User: The target is the FKBP-type PPIase domain of trigger factor from Thermodesulfovibrio yellowstonii.

Target sequence: EDLVVIDYTTDIGKEAKDYIYKLGAGPFPEDFSKAIEGKKKDETFSVTIDFPEDSIADFAGKKVNFEITIKEVKRRQNI

Starting antibody Fv: VH: QVQLQQSGAELMKPGASVKISCKATGYTFTRYNMAWVKQRPGHGLEWIGEIYLRKEKQNYNEKFKGKATFTADTSSNTAYMQLSSLTSEDSAVYYCARLDVLHGLTAYWGQGTTLTVSS VL: DIQMTQTTSSLSASLGDRVTISCRASQDVEFELNWYQQKPDGTVKLLIYYGSNRLSGVPSRFSGSGSGTDYSLTISNLEQEDIATYFCQQDTDRGPTFGGGTKLEIK

All structures and effects on binding here are computed predictions, not measurements.

Numbering each chain sequentially, with H: and L: for the antibody's heavy and light chains and no prefix for the target, what do H:R31Q, H:Y52G and L:L55F do?

Advisor: Predicted binding is reduced. Originally, H:Arg31 forms a salt bridge with Asp54 and lies against Phe28 and Pro52, H:Tyr52 covers Gly26, and L:Leu55 meets Ile56. The mutant cannot be placed reliably, so its contacts are unknown.

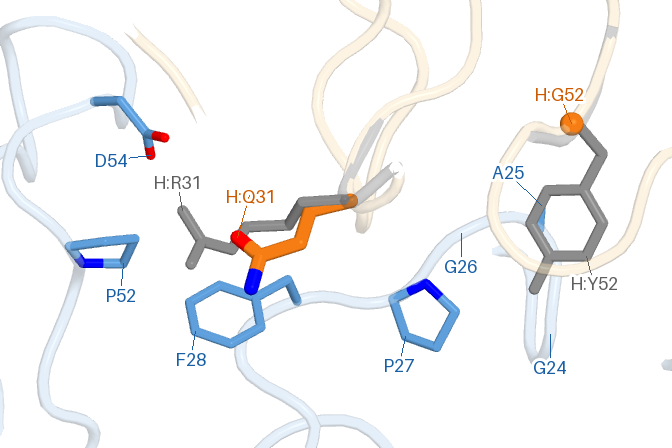
H:R31Q and H:Y52G overlaid on the earlier pose near Gly26, Phe28 and Asp54, with old side chains gray, new ones orange and target residues blue. In every panel, a dashed line is a polar contact in that particular model; only those that persist from model to model count as bonds in the text.

User: What about L:R54H with L:L55E?

Advisor: This mutant ranks lower, and its pose is also uncertain. L:Arg54 only grazes the target, whereas L:Leu55 rests on Ile56, where a carboxylate may be unwelcome.

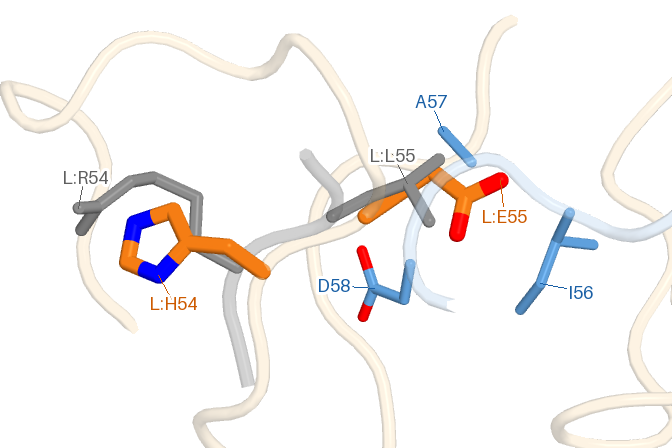
L:L55E and L:R54H overlaid on the earlier pose near Ile56, Ala57 and Asp58.

User: And L:E30R with L:E32N?

Advisor: Predicted binding is improved, making this the running best. L:Arg30 packs against Asp18, which the glutamate hardly reached, while L:Asn32 gives up packing with Tyr19 and a hydrogen bond to the Ile20 backbone. Removing two negative charges near Asp18 plausibly helps.

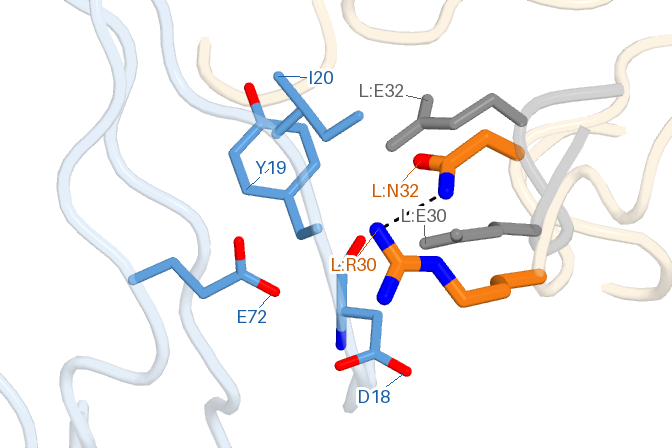
L:E30R and L:E32N beside Asp18, Tyr19 and Ile20.

User: How do H:N59D, L:Y49L and L:R54H fare?

Advisor: They are predicted to weaken binding. Leucine loses the hydrogen bond and packing between L:Tyr49 and Asp58, a likely cost, while the other two positions stay peripheral. The salt bridge from L:Asp91 to Lys22 also disappears.

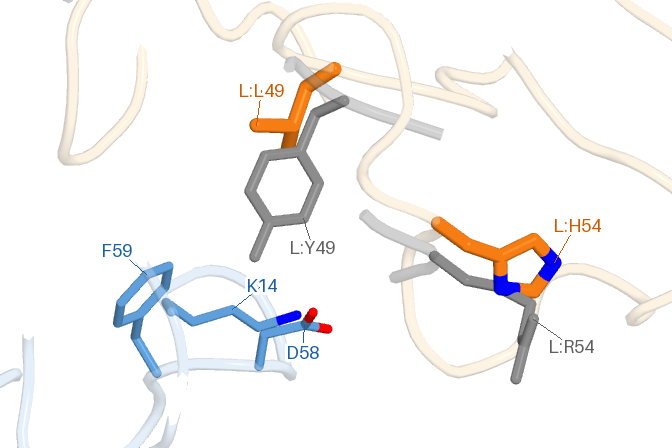
L:Y49L and L:R54H near Lys14, Asp58 and Phe59.

User: What happens with H:V101H, H:H103F and L:D91N?

Advisor: The mutant ranks higher and becomes the running best. Where valine touched Phe51, H:His101 lies along Lys22, Ala25 and Gly26 and hydrogen-bonds to the Lys22 backbone. H:Phe103 keeps the backbone bond to Tyr19 but trades histidine's bond to Tyr8 for contact with Phe51, Ile56 and Phe59, a greasy patch that should suit its nonpolar ring. L:Asn91 forfeits the Lys22 salt bridge. No edit can be credited alone.

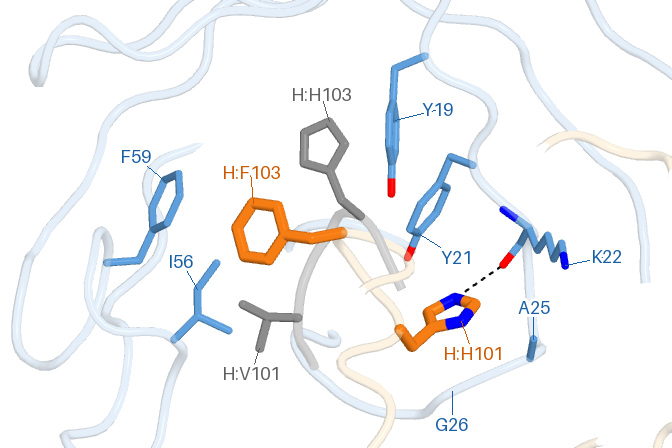
H:V101H and H:H103F near Lys22, Ile56 and Phe59, with the old binder overlaid on the new pose.

User: What does H:Y32M do alone?

Advisor: It reduces predicted binding. Tyrosine packs against Asp54 and hydrogen-bonds to it, whereas methionine has no hydroxyl and only brushes it. H:His101 also loses its bond to Lys22.

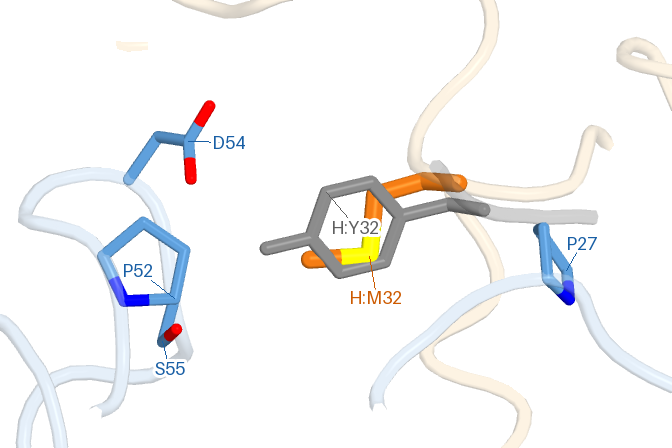
H:Y32M near Pro27, Asp54 and Ser55.

User: And H:N59D, H:A107Y and L:L55K?

Advisor: This is expected to be a weaker binder. H:Tyr107 reaches Ile56 better than alanine did, while H:Asp59 and L:Lys55 make only glancing contact. Elsewhere, the Lys22 hydrogen bond and packing against Pro29 and Asp58 are lost, perhaps because added bulk or charge shifts the loops.

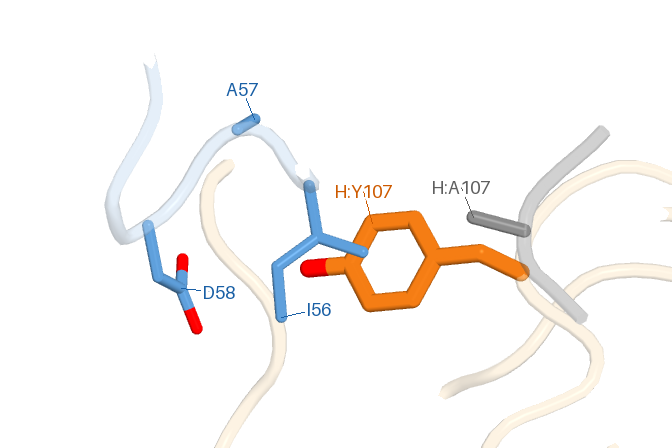
H:A107Y beside Ile56, Ala57 and Asp58.

User: How about H:R31N, H:R98I and H:F103Y?

Advisor: Predicted binding is greatly reduced. Asp54 loses its salt bridge with H:Arg31, its backbone bond from H:Arg98 and its contacts with H:Tyr32. H:Ile98 now meets Ile56 and H:Tyr103 bonds to the Asp58 backbone, apparently too little to compensate.

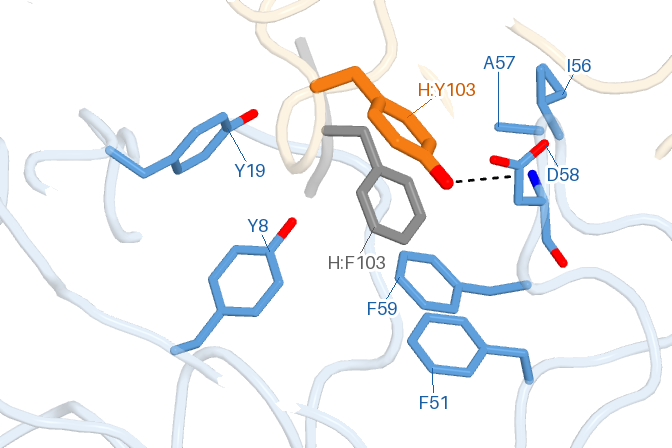
H:F103Y among Tyr19, Ala57, Asp58 and Phe59.

User: What if H:F103Y comes with H:N59S and L:R30P?

Advisor: That ranks lower. H:Tyr103 bonds to Tyr8 and leaves the patch that phenylalanine covered, suggesting the hydroxyl draws the ring toward polar partners. L:Pro30 still touches Asp18 but lacks the salt bridge arginine makes with Glu72. H:Ser59, like the asparagine, has no lasting contact.

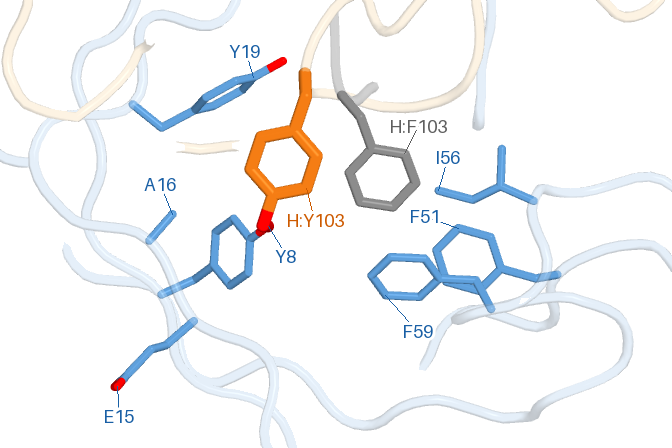
H:F103Y among Tyr8, Tyr19, Phe51 and Phe59.

User: And H:R98N by itself?

Advisor: It is predicted to weaken binding sharply. Arginine hydrogen-bonds to the Asp54 backbone, which asparagine seems too short to reach. The bond from H:His101 to Lys22 goes too, so arginine may also support the loop's shape.

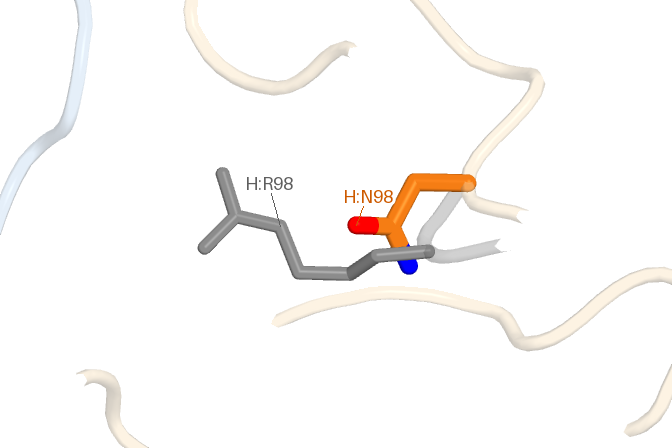
H:R98N with the old binder overlaid on the new pose and no target residue near enough to draw.

User: What does L:T92A do?

Advisor: It improves predicted binding and joins the running best. Alanine largely gives up threonine's contact with Ile20, but L:Asn32 now bonds to that residue's backbone, H:Tyr52 bonds to the Gly26 backbone, and H:Leu105 meets Ile56. A smaller side chain may let the interface settle.

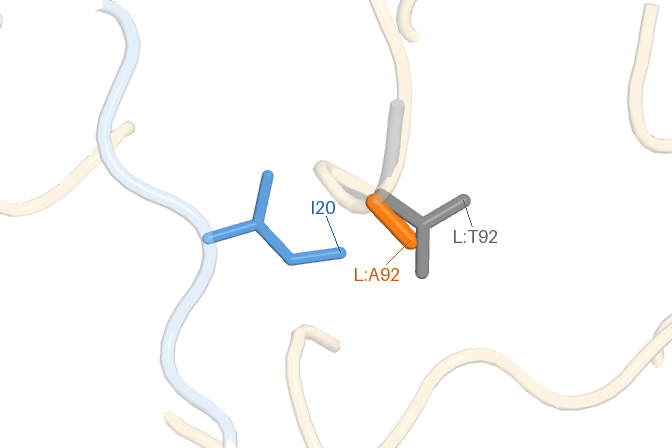
L:T92A beside Ile20.

User: How about L:S56E with L:R94E?

Advisor: Predicted binding is about unchanged, so the running best stays. L:Glu94 exchanges arginine's contacts with Glu1 and Leu3 for a salt bridge to Arg76. L:Glu56 keeps the backbone bond to Asp58 but brings a like charge beside it. Gains and costs may cancel.

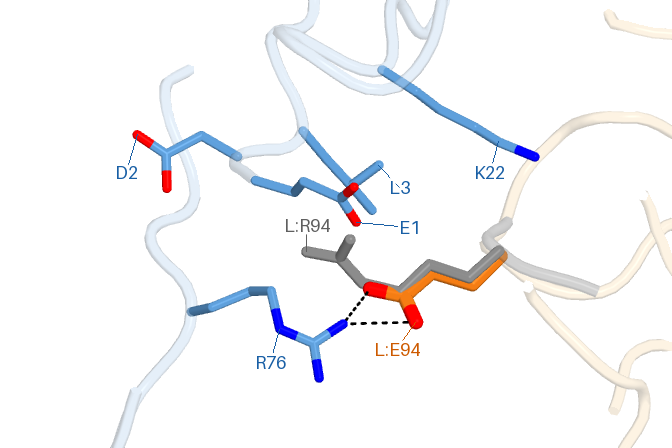
L:R94E near Glu1, Leu3 and Arg76.

User: And L:Y50F with L:L55A?

Advisor: The pair ranks lower. L:Phe50 still covers Ala16 and Tyr19 but has no hydroxyl for the Lys17 backbone, and L:Ala55 loses leucine's contact with Ile56. Either loss could be responsible.

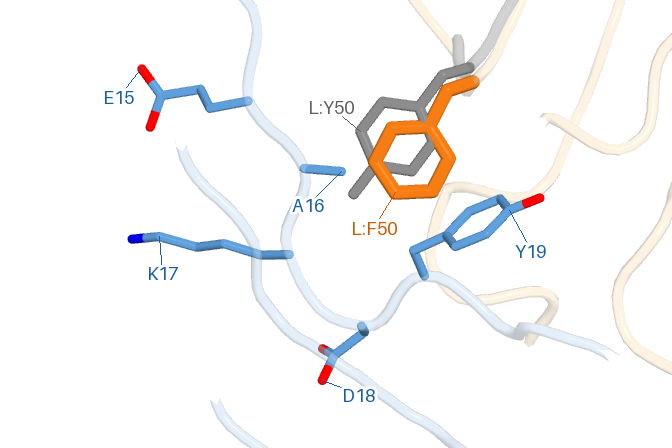
L:Y50F beside Ala16, Lys17 and Tyr19.

User: What comes of H:R54E with L:R94L?

Advisor: This is expected to be a stronger binder, and both edits are kept. L:Leu94 drops the bond to the Glu1 backbone and nestles against Leu3 and Lys22, where a neutral side chain may fit better. H:Glu54 loses arginine's Pro27 contact and Glu30 salt bridge, so its contacts do not explain the gain.

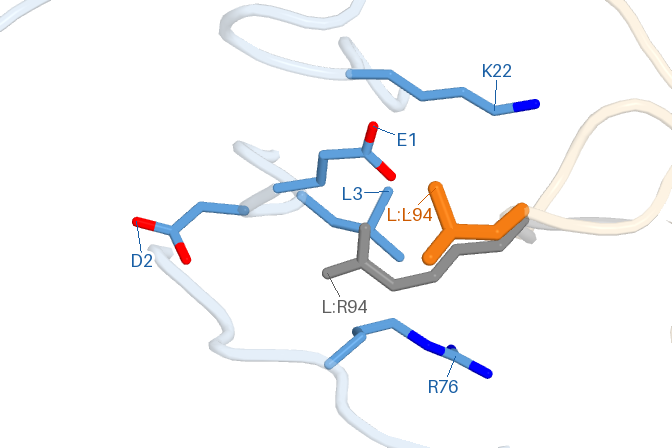
L:R94L near Leu3, Lys22 and Arg76.

User: What about H:R31I with L:Y49R?

Advisor: The mutant ranks far lower. H:Ile31 makes a backbone bond with Phe28 but loses the Asp54 salt bridge, and L:Arg49 fails to hold Asp58 as tyrosine did. H:Thr28 and H:Tyr32 also lose Asp54 contacts, which a new salt bridge from H:Arg98 apparently cannot offset.

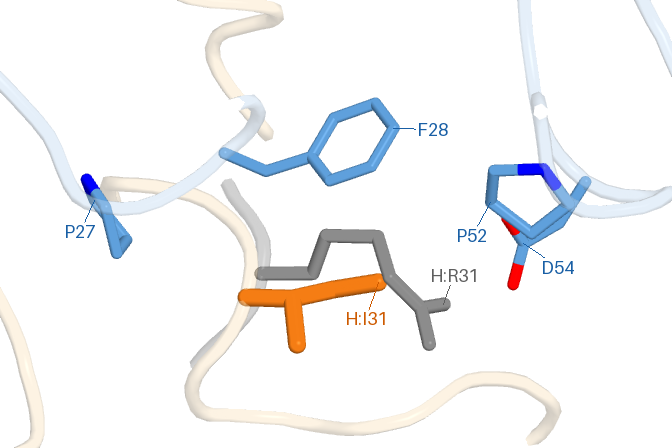
H:R31I near Phe28, Pro52 and Asp54.

User: And H:Y52T, L:L94R and L:G95S?

Advisor: Predicted binding is reduced. H:Thr52 offers a bond to the Ala25 backbone in place of tyrosine's broad contact from Ala25 to Pro27. L:Arg94 regains the Glu1 bond but sits near Arg76, possibly repelling it. L:Ser95, like glycine, makes no stable contact.

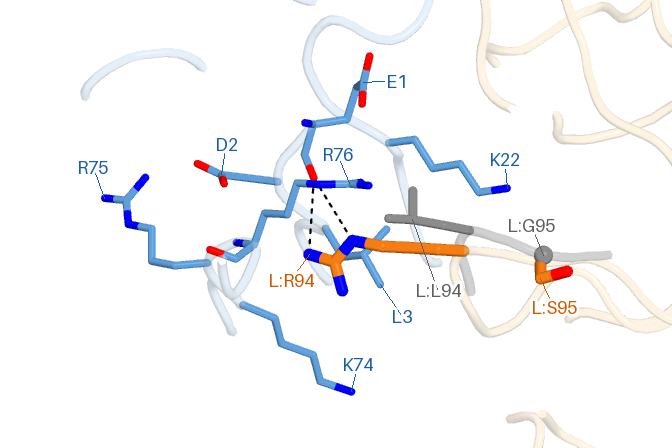
L:L94R and L:G95S near Glu1, Leu3 and Arg76.

User: Which design is best overall, and what does this target want?

Advisor: The best carries H:R54E, H:V101H, H:H103F, L:E30R, L:E32N, L:D91N, L:T92A and L:R94L. It ranks far higher than the start, with a confidently predicted interface.

Its sequence: VH: QVQLQQSGAELMKPGASVKISCKATGYTFTRYNMAWVKQRPGHGLEWIGEIYLEKEKQNYNEKFKGKATFTADTSSNTAYMQLSSLTSEDSAVYYCARLDHLFGLTAYWGQGTTLTVSS VL: DIQMTQTTSSLSASLGDRVTISCRASQDVRFNLNWYQQKPDGTVKLLIYYGSNRLSGVPSRFSGSGSGTDYSLTISNLEQEDIATYFCQQNADLGPTFGGGTKLEIK

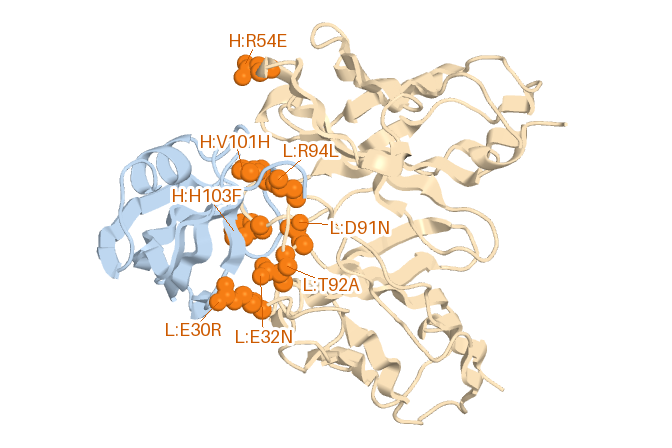
The final complex, with the target pale blue, the binder pale orange and side chains that differ from the start as orange spheres.

The predictions favor surrounding Asp54 with hydrogen-bond donors and positive charge. Single edits support H:Arg98 and H:Tyr32 there, as well as a small L:Ala92 beside Ile20.

The remaining preferences come from combined edits and are less certain. They include H:Arg31 for Asp54, nonpolar H:Phe103 against Phe51, Ile56 and Phe59, and H:His101 at the Lys22 backbone. Tyrosines are favored at H:52 for packing and at L:49 and L:50 for hydrogen bonds, leucines at L:55 and L:94 for Ile56 and Leu3, and L:Arg30 with neutral L:Asn32 near Asp18.

The predictions argue against shortening H:Arg98, stripping Asp54 or Asp58 of partners, adding a hydroxyl to H:Phe103, or crowding acidic side chains around Asp18.